Student: The target is a tautomerase-like protein from Actinomycetes: MPTITIDTPAPRPARRRAIAVRLTRWFADRGVDPAHVVIRFVDTGADTVFTGAVPVDALVRDADALPFASVTCCVGPDRDEWFRADLADEIAAALRVTEQTPFVHLEFRPTAPSLVYFARRGRLVRADQPGSPQKQGNQNR

The starting nanobody, numbered sequentially, is: QVQLQESGGGLVQAGGSLRLSCAVSGIDSGRAAFYWYRQAPGKQRELVAIIYISGSTKYADSAKGRFTISRDNTKNTVYLQMDNLKPEDTAVYYCNAGYNDRGYWGQGTQVTVSS

Backbone model:
Amino acid sequence: MPTITIDTPAPRPARRRAIAVRLTRWFADRGVDPAHVVIRFVDTGADTVFTGAVPVDALVRDADALPFASVTCCVGPDRDEWFRADLADEIAAALRVTEQTPFVHLEFRPTAPSLVYFARRGRLVRADQPGSPQKQGNQNR
Amino acid sequence: QVQLQESGGGLVQAGGSLRLSCAVSGIDSGRAAFYWYRQAPGKQRELVAIIYISGSTKYADSAKGRFTISRDNTKNTVYLQMDNLKPEDTAVYYCNAGYNDRGYWGQGTQVTVSS
């Protein structure tokens, strides 16, 4: 159950929606349920992300380009290096990373499906156990 | 339950061809992405080919131009056509499916390429 968190100065809402749809479709084409894909934007401003002891926003040269991004990808531990490289390329394309973007950092955090819970019929259930809820009270209304 | 069963392996001379089949049960093959992996003795398992749900494909460099992955959803079967086989293609070949956030593996089929 992939979760992608994107720390960057917030794009306009329409842009955020386009990025989320693009990345969700990328996962869906690989057999992931779209409802299990989480894309999260964290509006990230000045003096929040540092590299080399300087804020990354101080490195920005082009106000019209992606200024910076720090990305965290929680994906299953059985995803191989090929999958991670392919996803990194897709994220870079979706965010429009260019040579003018002075800082982009992407980290993969292997996260077993047994460590992920999502709501189903009003109960939190493990992503690797799609069985029936214990009781039917809130699913049949 | 999801089950994958490979077949079509065997012994073949270098330069020859084989077609591997992966019979799929328990899911509609049109709703899954399929992978072929191989593992030679003493080596790590490696990706060979992918067919995505959309039908687009991707190949490892070692397979490009020689191998073709395909799917026949009416037969619920995935194929790997292997042409111009070389001794270094000798391995156990595994079918893998990505479906509903889970991966499923077959038991493997042996391919042996003699010089």

Tutor: All structures and binding outcomes here are computed estimates, and none has been measured.

Student: The binder's G98, in CDR3, only grazes the target's R30 and G31. Does G98E sacrifice binding strength?

Tutor: No, predicted strength improves. E98 forms a salt bridge with the target's R79, probably helped by reach and charge that glycine lacks. This variant becomes the reference, our best design so far.

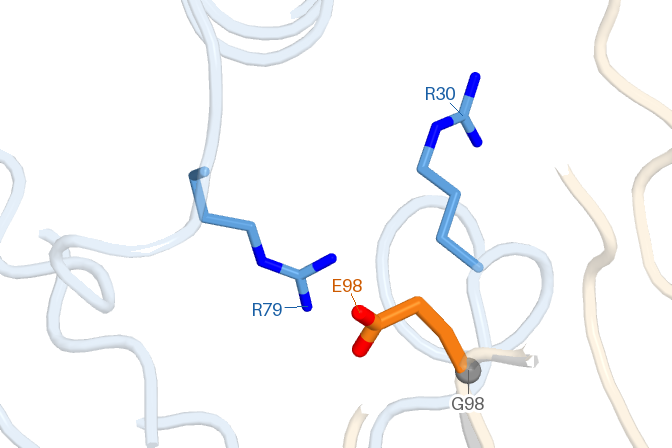
G98E near the target's R30 and R79, with the old side chain gray, the new one orange and target residues blue. Here and below, any dashes link polar atoms that lie close in one sampled model; the description keeps to bonds found in a majority of the models.

Student: In CDR2, Y52 rests against the target's D29 and R30 and hydrogen-bonds to D86. Is Y52K favourable?

Tutor: Yes, it is predicted to be, and it joins the reference. K52 still lies against D29 and R30, while the binder's K58 now meets D86. Positive charge may suit these acidic neighbours, despite R30 nearby.

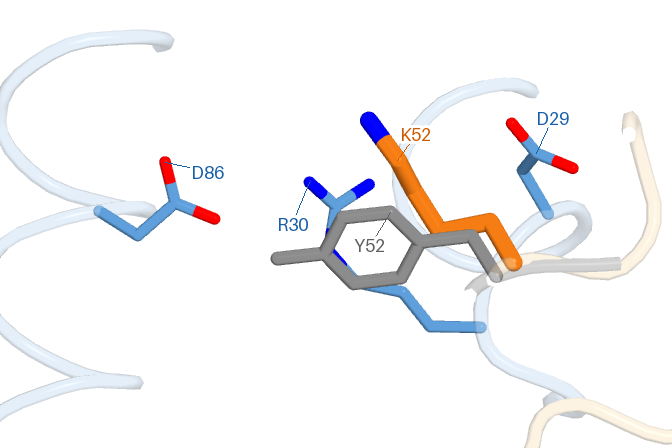
Y52K with the target's D29, R30 and D86.

Student: In this reference, E98 only brushes the target's R30, G31 and R79. Does E98T impair binding?

Tutor: No, predicted binding is left intact. Threonine settles against G31, perhaps making up for a salt bridge that is not consistently present. The reference keeps E98.

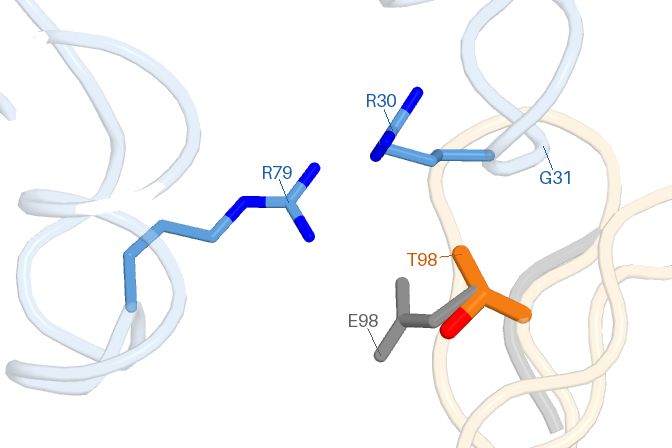
E98T with the target's R30, G31 and R79.

Student: The binder's A33 touches the target's R30, K58 contacts W82 and pairs with D86, and Y59 skims W82. Does A33D+K58R+Y59N sacrifice strength?

Tutor: Yes, predicted strength falls sharply, and we discard the variant. The binder has no reliable placement, so contacts cannot explain the loss or single out a change.

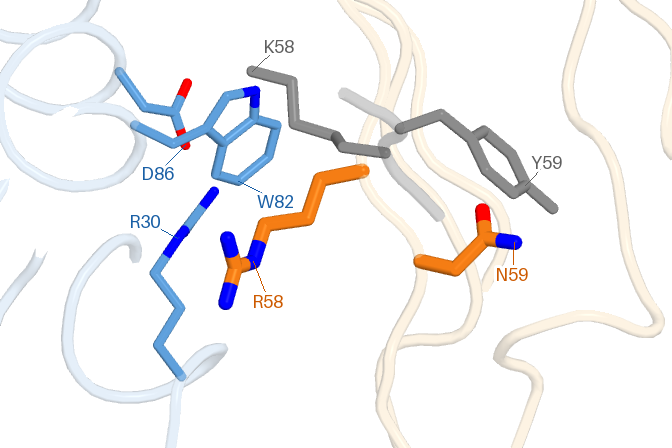
K58R and Y59N with the target's R30, W82 and D86.

Student: R102, in CDR3, makes glancing contact with the target's D128 and P130. Is R102D favourable?

Tutor: It is predicted to be neutral. The binder shifts and D102 forms a salt bridge with the target's K135, evidently for no net gain. The reference stands.

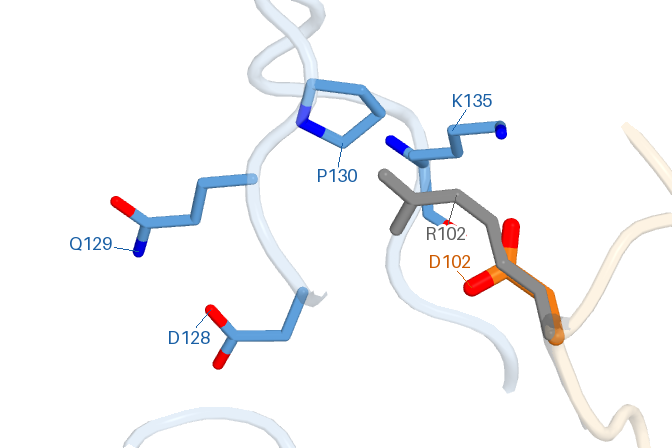
R102D with the target's D128, Q129, P130 and K135.

Student: K52 lies against the target's D29 and R30, while E98 and R102 make only light contacts. Does K52Y+E98I+R102N impair binding?

Tutor: Yes, predicted binding is impaired, so none is kept. Y52 hydrogen-bonds to R30, I98 touches G31, N102 has no lasting partner, and the binder's K58 loses its packing against D86. Undoing the earlier Y52K gain may contribute, but the changes are not separated here.

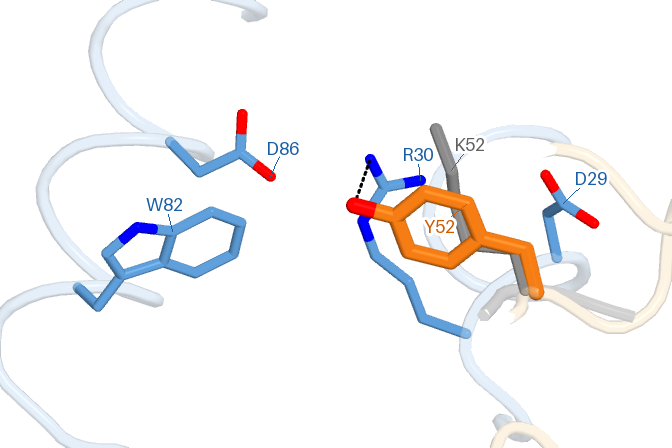
K52Y with the target's D29, R30, W82 and D86.

Student: The binder's S56 grazes the target's D29, and G103 has no regular contact. D101 touches V32 and hydrogen-bonds to H36 and the backbones of G31 and D33, close to D33's negative charge. Does S56G+D101S+G103R sacrifice strength?

Tutor: No, predicted strength improves, and all three enter the reference. S101 keeps those hydrogen bonds without the like charge, R103 forms a salt bridge with the target's D78 despite R79 nearby, and G56 makes no steady contact. E98 also pairs with R79 again. Better charge matching is a plausible reason, though no single change can take the credit.

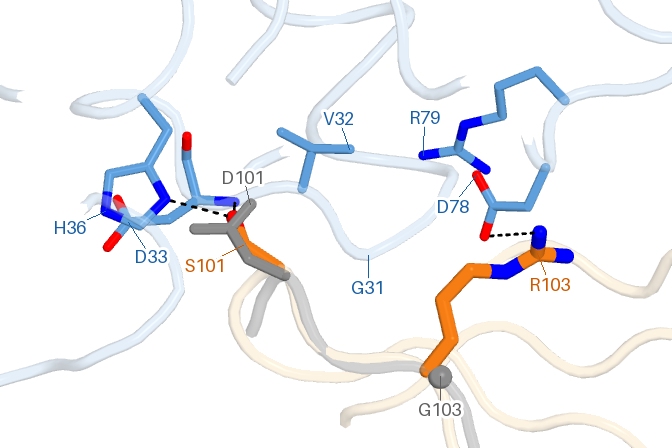
D101S and G103R with the target's G31, V32, D33, H36, D78 and R79.

Student: A33 sits against the target's R30, S101 bonds to G31, D33 and H36, and R102 now rests on P130. Is A33L+S101V+R102A favourable?

Tutor: No, it is predicted to be very unfavourable, and is dropped. No dependable binding arrangement emerges. Leucine might crowd R30, and valine lacks serine's hydrogen-bonding hydroxyl, but both explanations are guesses.

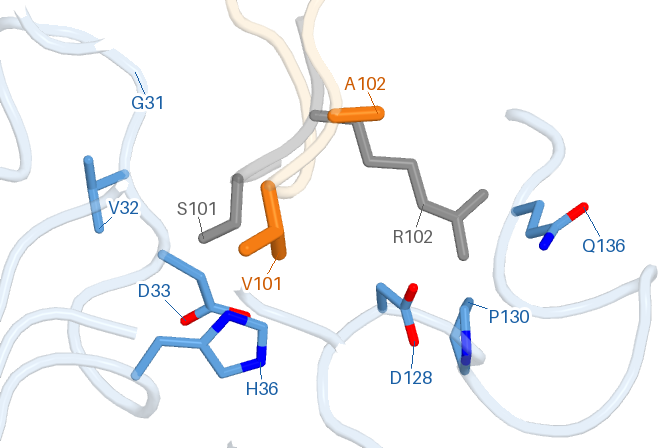
S101V and R102A overlaid on the reference pose, with the target's G31, V32, D33, H36, D128, P130 and Q136.

Student: With R102 resting on the target's P130, does R102D impair binding in this reference?

Tutor: No, predicted binding holds. D102 finds no stable partner, which suggests that the P130 contact contributes little. The reference is unchanged.

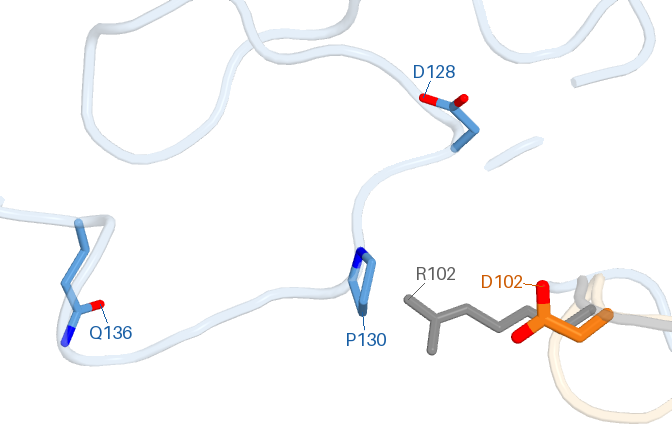
R102D with the target's D128, P130 and Q136.

Student: I53, in CDR2, hydrogen-bonds through its backbone to the target's D29. E98 pairs with R79, and R102 touches P130. Does I53P+E98I+R102N sacrifice strength?

Tutor: Yes, the predicted loss is large, and we set the variant aside. Its position on the target is too uncertain to read contacts from. Proline cannot donate a backbone hydrogen bond and isoleucine cannot form a salt bridge, so either could matter.

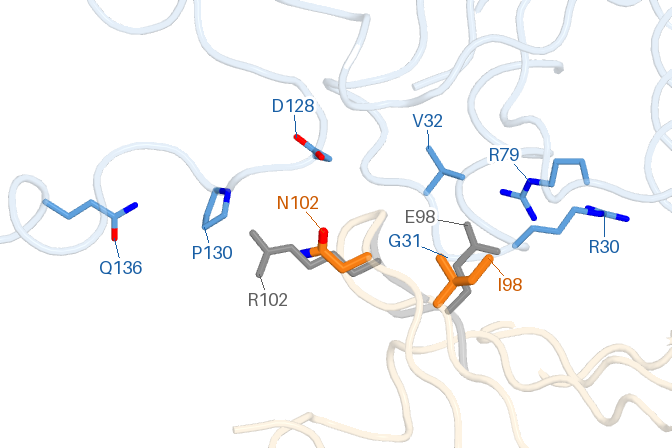
E98I and R102N with the target's R30, G31, V32, R79, D128, P130 and Q136.

Student: Is R102N alone favourable, replacing the arginine that touches the target's P130?

Tutor: The prediction is neither favourable nor harmful, so R102 stays. N102 has no persistent contact. This position seems tolerant, which points to the other changes in the two combinations containing R102N.

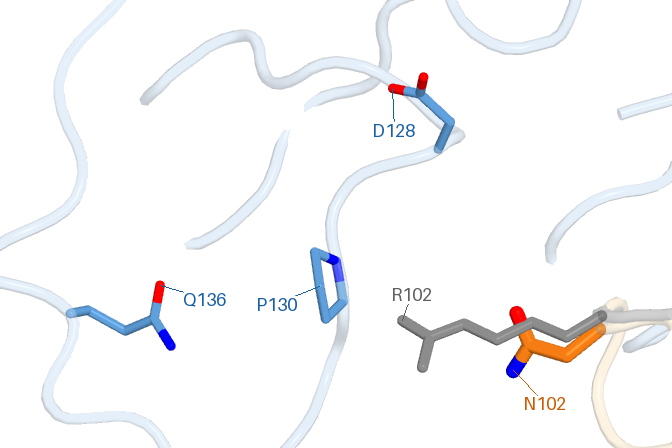
R102N with the target's D128, P130 and Q136.

Student: K52 lies along the target's D29 and R30, near the latter's positive charge. Does K52N impair binding?

Tutor: Yes, predicted binding weakens, and we keep lysine. N52 touches the same two residues, so the contacts alone do not explain it. Lysine's attraction to the acidic surroundings may outweigh repulsion from R30.

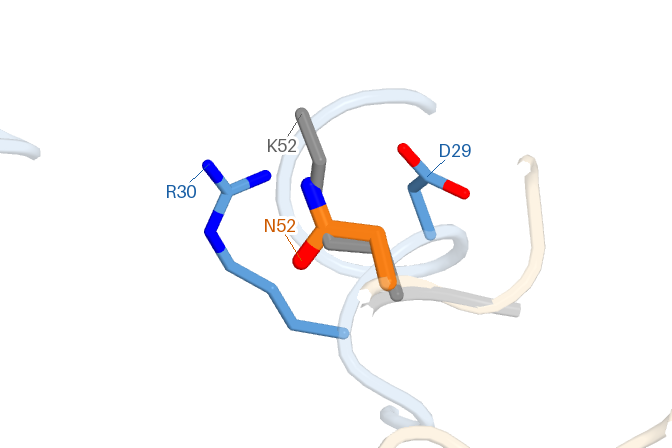
K52N with the target's D29 and R30.

Student: E98 presses against the target's R30 and G31 and forms a salt bridge with R79. Does E98Q sacrifice strength?

Tutor: Yes, predicted strength is sacrificed, so E98 stays. Q98 keeps G31 but offers R79 only a hydrogen bond, and a new bond from the binder's Y35 to R30's backbone does not compensate. Charge probably matters in this reference, although threonine did as well in an earlier one, where the salt bridge was not steady.

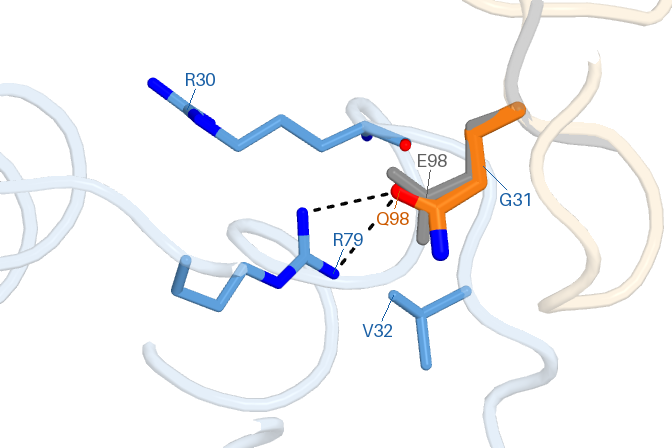
E98Q with the target's R30, G31, V32 and R79.

Student: Is K52Y alone favourable, restoring tyrosine where lysine meets the target's D29 and R30?

Tutor: No, it is predicted to be unfavourable and is not adopted. Y52 keeps both contacts and adds a hydrogen bond to R30. Still, two uncharged residues now trail lysine, which supports a role for its charge.

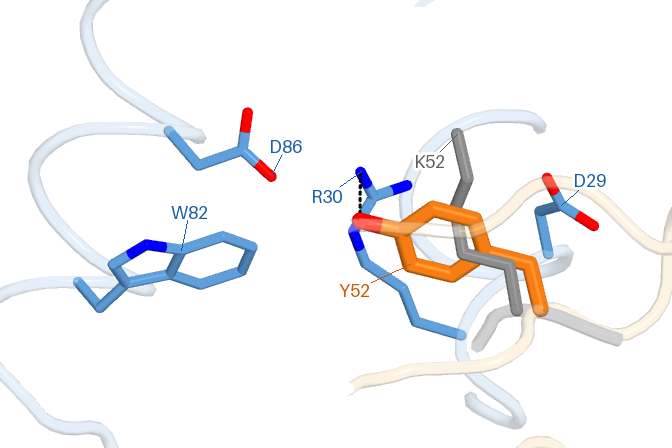
K52Y with the target's D29, R30, W82 and D86.

Student: K52 and I53 both contact the target's D29, and R102 touches P130. Does K52Y+I53V+R102D impair binding?

Tutor: Yes, binding is expected to suffer, and the reference stands. Y52 again bonds to R30, V53 preserves the backbone bonds to D29, and D102 has no steady partner. K52Y could account for the loss, and valine's own effect is not isolated.

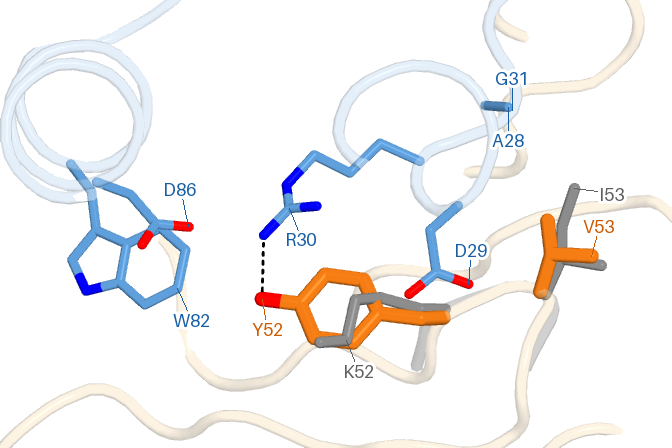
K52Y and I53V with the target's A28, D29, R30, G31, W82 and D86.

Student: I53 holds the target's D29 through both packing and backbone hydrogen bonds. Does I53P alone sacrifice strength?

Tutor: Yes, predicted strength drops steeply, and I53 stays. P53 still touches D29, but the backbone bonds vanish and the binder's K52 loses its packing against R30. Proline's missing amide hydrogen and rigid ring probably disrupt the loop's fit. This change could also explain the loss with I53P+E98I+R102N.

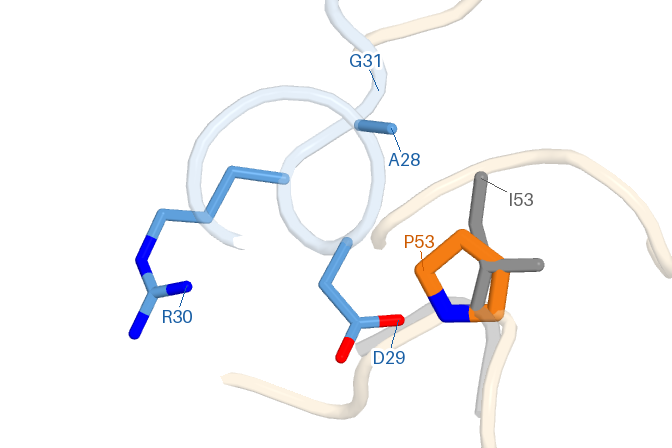
I53P with the target's A28, D29, R30 and G31.

Student: Which design comes out best?

Tutor: The one carrying Y52K+S56G+G98E+D101S+G103R. It has a confidently modelled interface and is predicted to bind far better than the start: QVQLQESGGGLVQAGGSLRLSCAVSGIDSGRAAFYWYRQAPGKQRELVAIIKISGGTKYADSAKGRFTISRDNTKNTVYLQMDNLKPEDTAVYYCNAEYNSRRYWGQGTQVTVSS

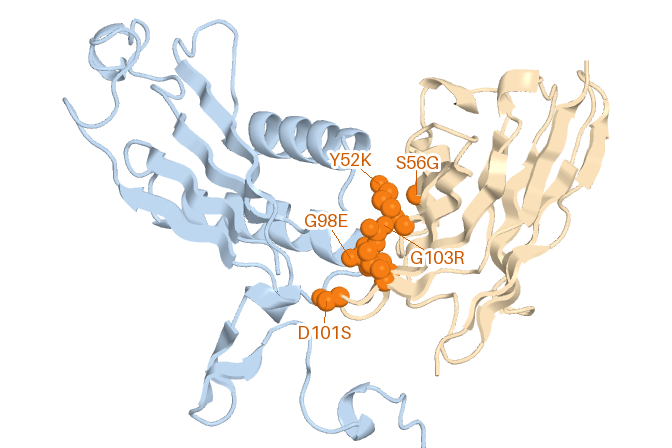
The final complex, with the target pale blue, the binder pale orange and side chains differing from the start as orange spheres.

Student: What does this target want from a binder?

Tutor: The predictions favour a hydrogen-bonded grip on the target's stretch from D29 to H36. The binder's I53 and S54 hold D29, N100 and S101 pair with G31's backbone, and the small, polar S101 also bonds to D33 and H36. Nearby, the binder's hydrophobic L47 and I50 cover the target's W82.

Around that grip, they favour matched charges: lysine at binder position 52 beside D29, K58 against D86, E98 against R79 and R103 against D78, although R103 and S101 improve the prediction only as part of a combination. Position 102 accepts positive, negative or neutral side chains.

They argue against proline at 53, tyrosine or asparagine at 52, and glutamine at 98. Keeping alanine at 33 is prudent too, since both variants that enlarge it fare far worse, though each carries other changes.